# Side-chain swaps in an antibody Fv directed at a DUF2000 protein

The target was a bacterial DUF2000 domain-containing protein.

Target sequence: MTTPTRFDWDTKIAVVLRDDLQDWQKLNVTAFTTSGIAATVDGVVGEPYVDGDGTKYLPMFRQPVLVFSADAQRLKTIHERALRRDVIVAIYPEAIFATNNDDDNRATITDVPTDQLVLAGIAVRGDKREVDKVVRGAAMHT

Starting Fv, with heavy (HC) and light (LC) chains each numbered sequentially: VH: QVQLVQSGAEVKKPGSSVKVSCKVSGGNFDIKVVNWVRQAPGQGLEWMGRINTIIDTVNYAQKFQGRVTITADESTSTAYMELSSLRSEDTAVYYCARFFPELNQEIWGQGTMVTVSS VL: DIQMTQSPSSLSASVGDRVTITCQASQDVDDDVNWYQHKPGKAPNLLISDADDLLTGVPSRFSGSGSGTHFTFTISSLQPEDIATYYCQHDAFFTPDTFGQGTKLEIK

Here is the predicted structure of the unmutated complex.
Amino acid sequence: MTTPTRFDWDTKIAVVLRDDLQDWQKLNVTAFTTSGIAATVDGVVGEPYVDGDGTKYLPMFRQPVLVFSADAQRLKTIHERALRRDVIVAIYPEAIFATNNDDDNRATITDVPTDQLVLAGIAVRGDKREVDKVVRGAAMHT
Amino acid sequence: QVQLVQSGAEVKKPGSSVKVSCKVSGGNFDIKVVNWVRQAPGQGLEWMGRINTIIDTVNYAQKFQGRVTITADESTSTAYMELSSLRSEDTAVYYCARFFPELNQEIWGQGTMVTVSS
Amino acid sequence: DIQMTQSPSSLSASVGDRVTITCQASQDVDDDVNWYQHKPGKAPNLLISDADDLLTGVPSRFSGSGSGTHFTFTISSLQPEDIATYYCQHDAFFTPDTFGQGTKLEIK
């Protein structure tokens, strides 16, 4: 029987936003890309919030989401690093700003080679050292 | 202690194929990302390809495109590299390698000598 | 593919010497360059990732630097066990990884 390691100490969640996005785009990219991590990683979401009257609210991530900015070239480098390293990856193709449903969103990239994708952002999760290596050269978003 | 254990040496005729296995053993580790590298006698290291089972992708060096197939079996924690249409210049030691972020180490298999002779 | 050109092809040095090996990429690879040590009869050993990041258990006499197209690998004080062939390797972009041709290091 293995004793669980401390989940929060060994892993990171990072979002990298292209630095020329408008504020609403940055918010939407962050929300969309992290939703896939929340849905697929066991134990990444914590316990429900309960207020002083006993009202329950949905739980949220139990670890920080670190948000970075990068220019288009840096984001492309980060994308390719993510694909060759031991991390899970969510992408936000720029084209989905112009679509309004999941089927159309996914269809924007089905015929696009990986190296020709135009991303507005990316989210990664994995071992903290791997995540740090992936996002190297991006600046914390201010 | 985690190891990458490769299949044994092989002697092959030109025009045939070889399939080298690479098993992750000695820990509770999945395959994830495995690179294949070879070294012919008197030559340098040559990258052949990579499989990433996290995102279900395989990438090949252009030199080997069409002759190499890299696969993985998650149930046995084993990656495979198959090289077809063998030539004498494919005589080499073939390695698999994986980085283990939990250990902050890249671990290599012991190597598999493949000799192609007529 | 991106070519990696090492200099020198071979090198002789004395124990205690500072050893420097360089690697030039045919195009900008950011800092996505790794350095390997390969001793006869053993598998290659990754010493430095991402140009300057020393792997666990690698002695501190090894170091790396560079970005873009020019990279340097240094052994600050050569030890007898450092006899090996050293390779740079890039893993940048959506291109195939490429090793340099190698630098054979010998003791005088």

All structures and binding changes described here were computed predictions, not experimental observations.

## 1. HC N52->D

HC N52, in CDR-H2, formed a hydrogen bond to the backbone of target L83. The swap seemed to hurt predicted binding severely, and the starting design remained the running best. The variant could not be placed reliably on the target, leaving no contacts to interpret. Aspartate lacks the donor group of asparagine, so the backbone bond may have been lost.

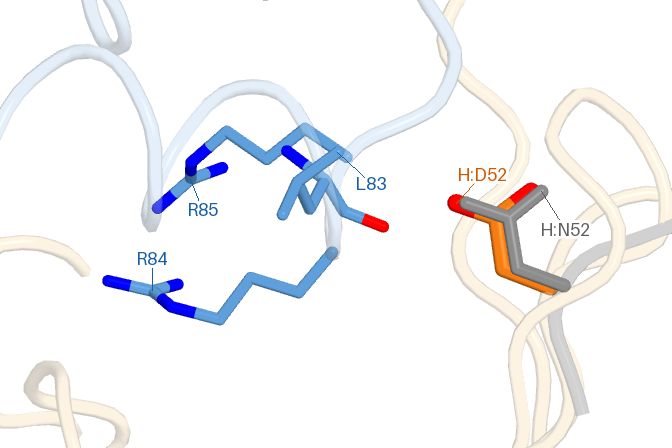
HC N52->D with target L83, R84 and R85; in all close-ups the old side chain is gray, the new one orange and target residues blue. The close-ups each come from a single predicted structure, whose polar contacts are dashed; only those that persist from model to model count as bonds in the text.

## 2. LC F93->W

LC F93, in CDR-L3, rested against target E80 and hydrogen-bonded to it through the backbone. Set against the running best, the variant was about equal in predicted binding and was not kept. Tryptophan lay against target Q73 and K76 instead of E80. The larger ring apparently exchanged one patch of the helix for another of similar value.

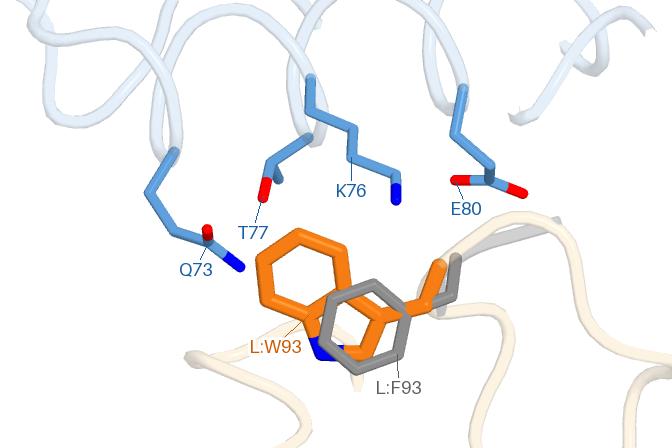
LC F93->W with target Q73, K76, T77 and E80.

## 3. HC V33->I and LC D32->E

HC V33, in CDR-H1, only grazed target R84, R85 and D86, while LC D32, in CDR-L1, formed salt bridges with target R81 and R84. With both swaps applied, modelled binding was roughly maintained, and neither was carried forward. Isoleucine sat more firmly against R85 and D86, and glutamate kept the salt bridges while also reaching target R136. Either the added contacts were worth little or the two swaps offset each other.

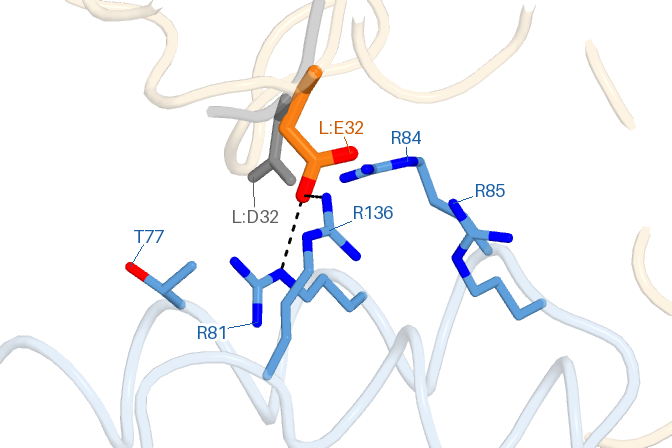
LC D32->E with target T77, R81, R84, R85 and R136.

## 4. HC P101->K

HC P101, in CDR-H3, nestled against target D86, D127 and E130. The variant's predicted affinity fell far below that of the running best, and it was discarded. No dependable model of the complex emerged. Although a positive charge might seem suited to these acidic neighbors, the long lysine side chain may not have fitted where the compact proline had been.

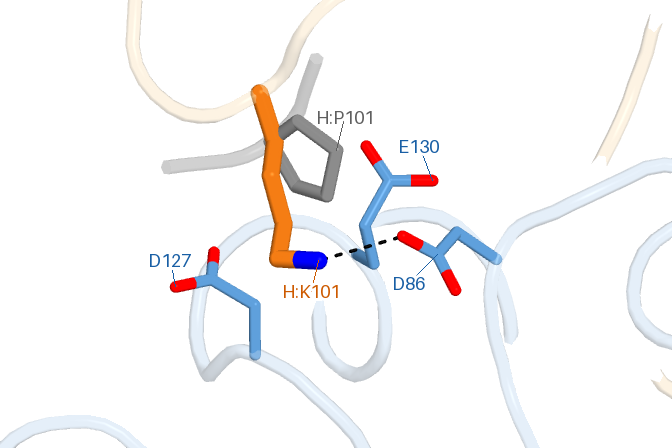
HC P101->K with target D86, D127 and E130.

## 5. HC I54->P

HC I54, in CDR-H2, leaned on target D86 and I88. The swap seemed to help predicted binding, and the variant became the running best. Proline itself only brushed target D86, V87 and I88. Elsewhere, HC V33 gained contact with target D86, HC N52 bonded to the backbone of target R85, and HC F99 met target K133, while HC R98 lost its salt bridge to D86. Any benefit probably came from resettling of the loops rather than from proline's own contacts.

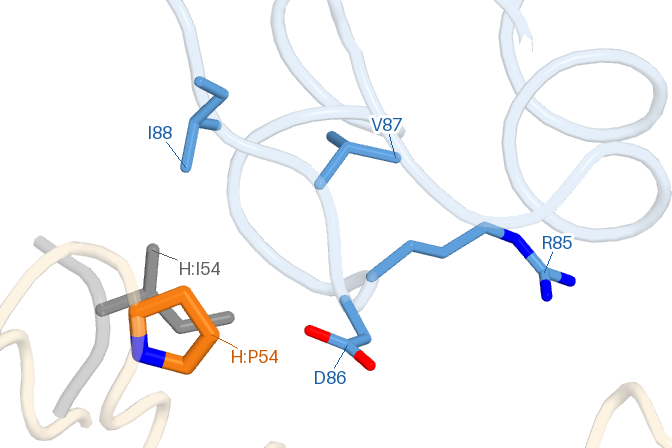
HC I54->P with target R85, D86, V87 and I88.

## 6. LC D31->E

LC D31, in CDR-L1, formed salt bridges with target R81 and R136 and also lay against R136. The variant's computed binding was inferior to that of the running best, so it was dropped. Glutamate retained only the R136 bridge. LC D32 and D50 lost salt bridges to that arginine, while LC D52 gained one and D50 gained a backbone hydrogen bond to it. The longer acid may have unsettled this charge network, although the mixed changes gave no single explanation.

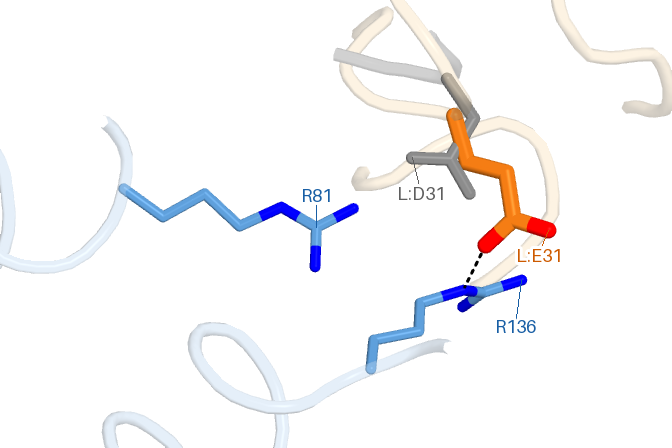
LC D31->E with target R81 and R136.

## 7. LC D31->V and LC D91->P

LC D31 again started out paired with target R81 and R136. LC D91, in CDR-L3, engaged target R84 through a salt bridge, close contact and a backbone hydrogen bond. With both swaps applied, predicted binding was greatly enhanced, and the pair entered the running best.

Valine lay against R136, and proline preserved the close contact and backbone bond with R84, but the salt bridges at both positions were gone. LC D50 gained contact with target K133 and a backbone bond to R136, and LC D52 formed a bridge to R136. HC V33 and R50 loosened their contacts with the target. Removing acids from a crowded acidic surface may have eased repulsion and the cost of burying charge, and proline may have stiffened CDR-L3. Neither swap was tested alone, so the credit belonged to the pair.

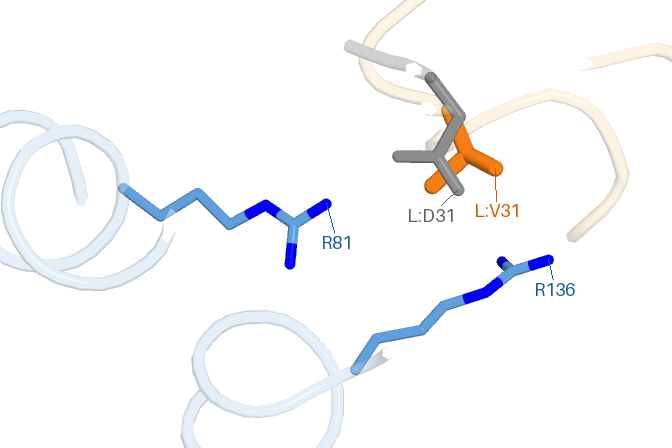
LC D31->V with target R81 and R136.

## 8. HC L103->F

HC L103, in CDR-H3, had no persistent contact with the target. The variant's predicted affinity approximately matched that of the running best, which stayed unchanged. Phenylalanine did not engage the target either, so the extra aromatic surface presumably had nothing to act on.

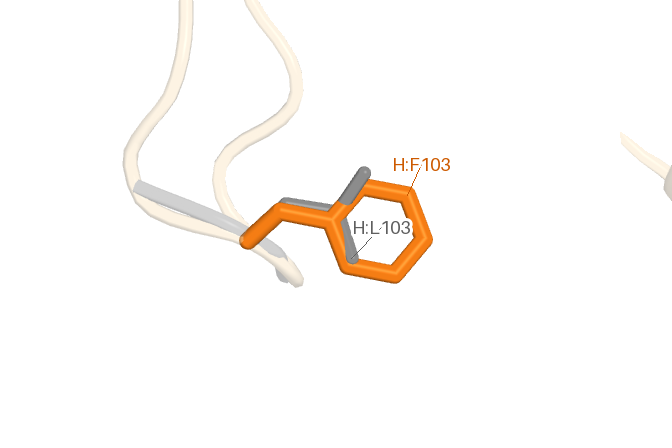
HC L103->F, with no target residue near enough to be drawn.

## 9. LC D30->E

LC D30, in CDR-L1, formed salt bridges with target R74 and R81. The swap seemed to hurt predicted binding and was not retained. Glutamate kept both bridges and additionally touched target T77, so the contacts did not explain the decline. One possibility was that the longer, more flexible side chain paid more to hold the same partners.

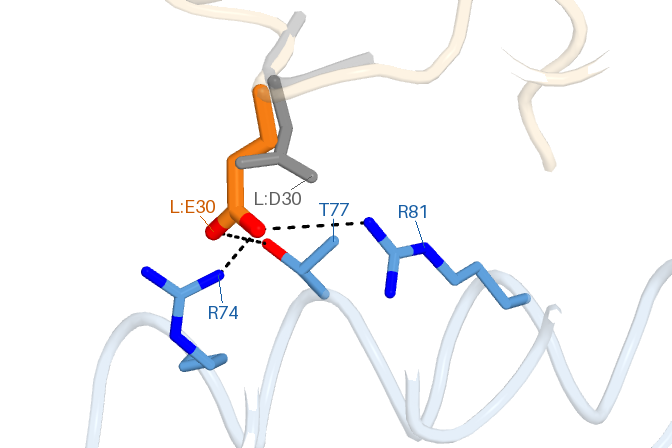
LC D30->E with target R74, T77 and R81.

## 10. HC N52->W

HC N52 still made its hydrogen bond to the backbone of target L83. Set against the running best, the variant was far inferior in modelled binding and was rejected. Tryptophan lost that bond and made only glancing contact with target D86. HC K32 no longer pressed against D86, and HC I55 came away from L83. The bulky ring probably displaced its neighbors from a site suited to a small polar group.

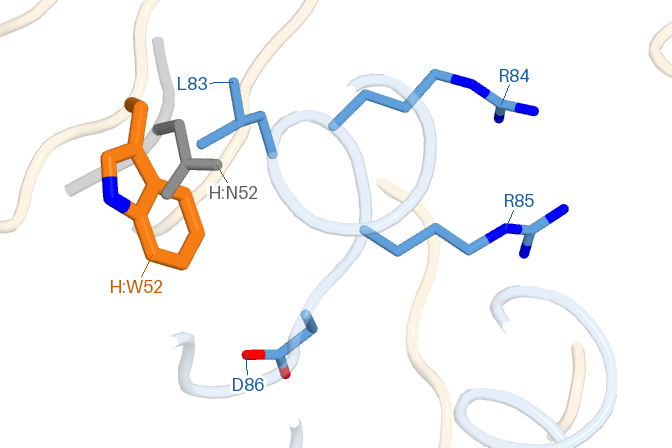
HC N52->W with target L83, R84, R85 and D86.

## 11. HC I55->V

HC I55, in CDR-H2, rested on target L83. With the swap applied, predicted binding was essentially maintained, and isoleucine stayed. Valine contacted target V89 instead. HC V33 regained contact with target D86, HC R50 with target R84, and HC N52 bonded to the backbone of target R85. The loop apparently accommodated either branched hydrophobic residue without a net advantage.

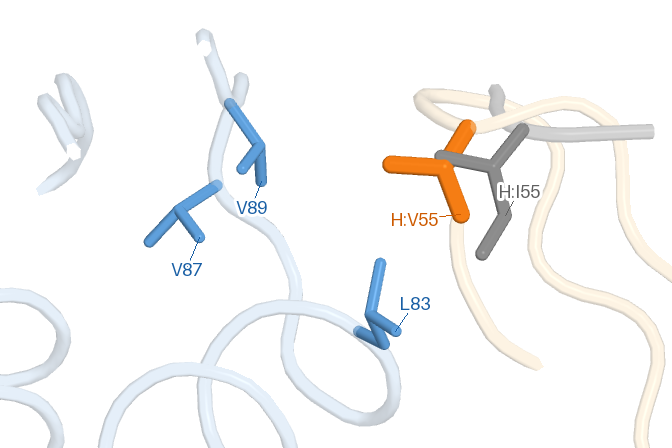
HC I55->V with target L83, V87 and V89.

## 12. HC N52->Y and LC T95->D

HC N52 was bonded to the target L83 backbone, and LC T95, in CDR-L3, lightly touched target E80. Predicted affinity decreased sharply relative to the running best, and both swaps were discarded. Tyrosine lay against target D86 and bonded to the backbone of target V87, while aspartate made no lasting contact. HC I55 lost its contact with L83, LC F93 its packing against E80, and LC F94 its contact with target K76. The earlier swaps at HC 52 made tyrosine a plausible cause, but an acid near E80 could also have contributed.

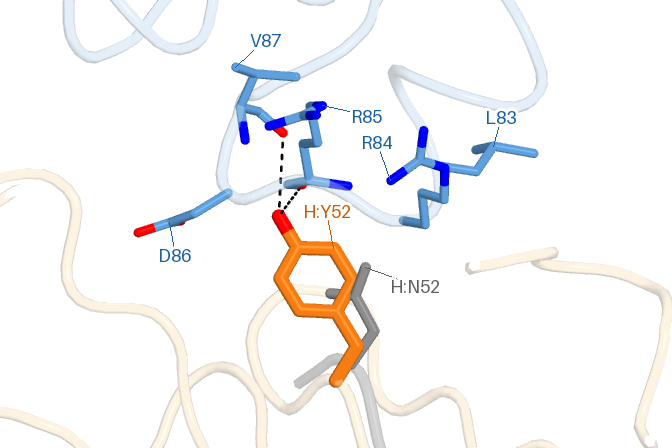
HC N52->Y with target L83, R84, R85, D86 and V87.

## 13. HC P54->I

HC P54, introduced in round 5, now only skimmed target D86. Restoring isoleucine seemed to help predicted binding, and this variant became the running best. Isoleucine again lay against target D86 and I88. HC P101 regained contact with D86, although the acidic HC E102 also came close to it.

The exchange had thus been favored in both directions. The intervening LC swaps may have altered how the Fv sat, making direct hydrophobic contact more useful, but variability in the predictions could not be excluded.

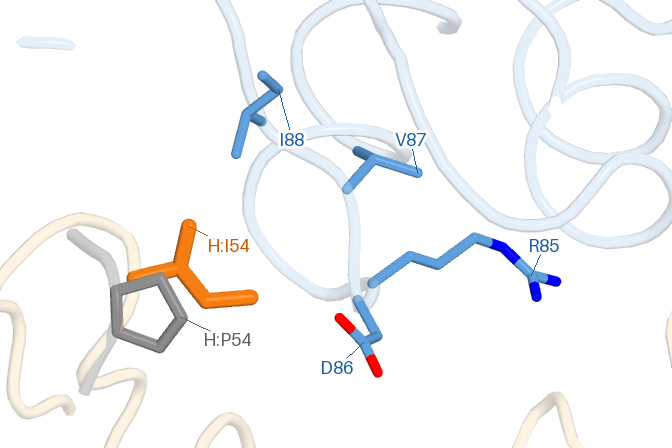
HC P54->I with target R85, D86, V87 and I88.

## 14. HC P101->A

HC P101 was once more seated against target D86, D127 and E130. The variant's computed binding was practically indistinguishable from that of the running best, and proline was kept. Alanine lost D86, retained D127 and E130, and added a backbone hydrogen bond to target R129. Together with round 4, this suggested that the site needed a small, uncharged residue more than the proline ring itself.

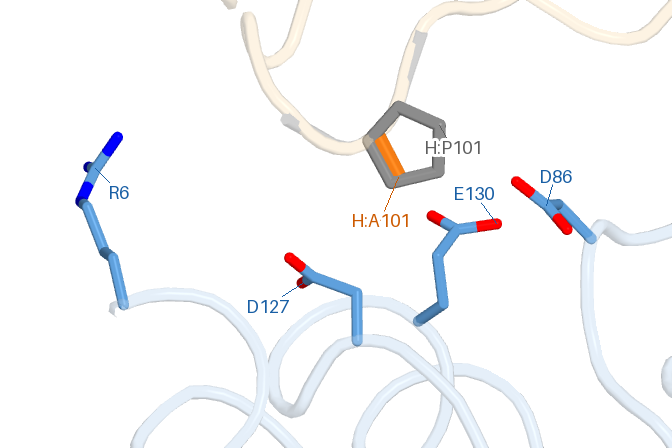
HC P101->A with target R6, D86, D127 and E130.

## 15. HC K32->N

HC K32, in CDR-H1, formed a salt bridge with target D86. With the swap applied, binding was predicted to hold about steady, and it was not adopted. Asparagine hydrogen-bonded to D86 and lay against it, while HC E102 was no longer close to that like charge. A neutral polar partner, perhaps aided by reduced repulsion, appeared able to replace the salt bridge.

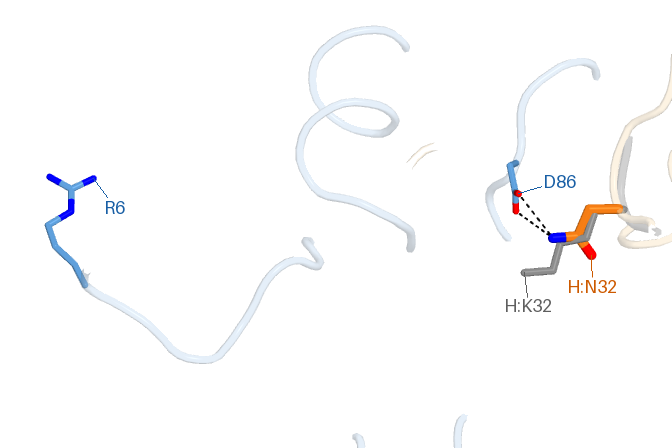
HC K32->N with target R6 and D86.

## 16. HC R50->D and LC V31->M

HC R50, in CDR-H2, made marginal contact with target R84, and LC V31 lay against target R136. Predicted affinity decreased relative to the running best, so neither swap was kept. Aspartate formed no stable contact despite the nearby arginine. Methionine still touched R136, and LC D53 gained packing against target K133. These contacts did not account for the loss, which could not be assigned to either swap.

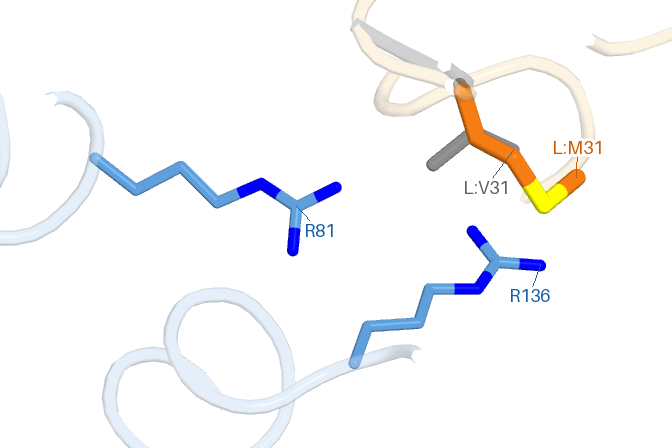
LC V31->M with target R81 and R136.

## 17. HC K32->E and LC D30->I

HC K32 formed a salt bridge with target D86, and LC D30 formed bridges with target R74 and R81. The pair of swaps seemed to hurt predicted binding badly and was discarded. Glutamate found a salt bridge with target R6 but placed a negative charge beside D86, although HC E102 was no longer near that residue. Isoleucine lay against target R74 and T77 with no charge to offer. Losing complementary charges on both chains was the likely cause, but their separate shares were unknown.

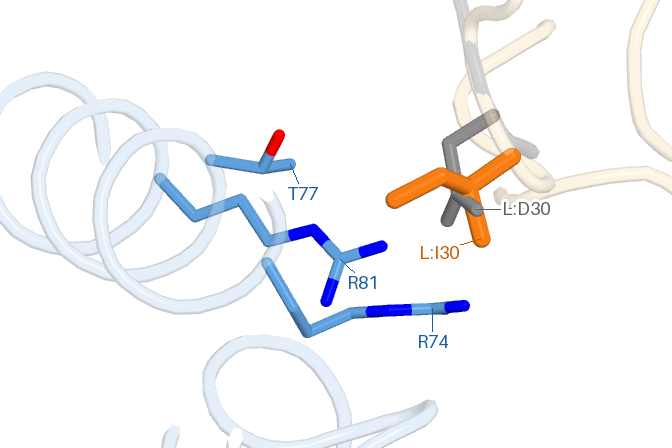
LC D30->I with target R74, T77 and R81.

## The final design and what the predictions favored

The best design overall came from round 13. Because HC 54 had returned to isoleucine, it differed from the start only by LC D31->V and LC D91->P. Its predicted binding was far better than the start's, and its interface was modelled with confidence.

Final Fv: VH: QVQLVQSGAEVKKPGSSVKVSCKVSGGNFDIKVVNWVRQAPGQGLEWMGRINTIIDTVNYAQKFQGRVTITADESTSTAYMELSSLRSEDTAVYYCARFFPELNQEIWGQGTMVTVSS VL: DIQMTQSPSSLSASVGDRVTITCQASQDVDVDVNWYQHKPGKAPNLLISDADDLLTGVPSRFSGSGSGTHFTFTISSLQPEDIATYYCQHPAFFTPDTFGQGTKLEIK

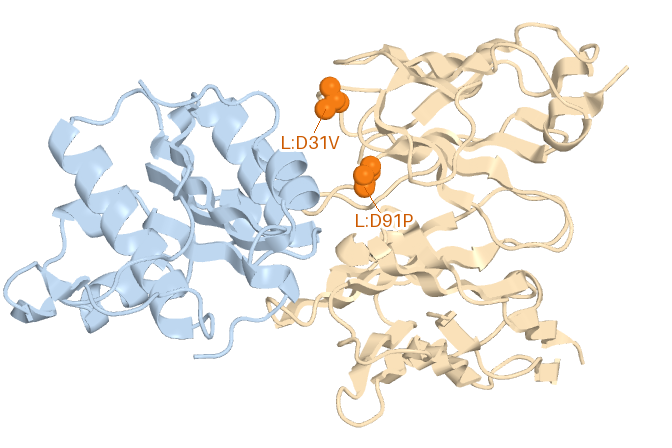
The whole final complex, with the target in pale blue, the binder in pale orange and side chains differing from the start as orange spheres.

The predictions favored meeting the target's basic face with selectively placed acids. LC D30 paired with target R74 and R81, LC D32 with R81 and R84, and LC D50, D52 and D53 collectively with R85, K133 and R136. Compact nonpolar residues at LC 31 and 91, against R136 and R84, were favored as a pair. LC F93 and F94 covered the target helix around E80 and L83, although F94 was never varied.

On the HC, the favored arrangement had asparagine at 52 for the target L83 backbone and a branched hydrophobic residue at 55. Isoleucine at 54 suited target D86 and I88 in the final background. Lysine or asparagine at HC 32 served D86, and proline or alanine at HC 101 fitted against target D127 and E130.

The predictions argued against an acid or a large aromatic at HC 52, lysine at HC 101, and lengthening the aspartates at LC 30 or 31 to glutamate. They also disfavored placing an acid beside target D86 while removing the charge at LC 30. Overall, they rewarded side-chain fit and well-placed charge over the sheer number of salt bridges.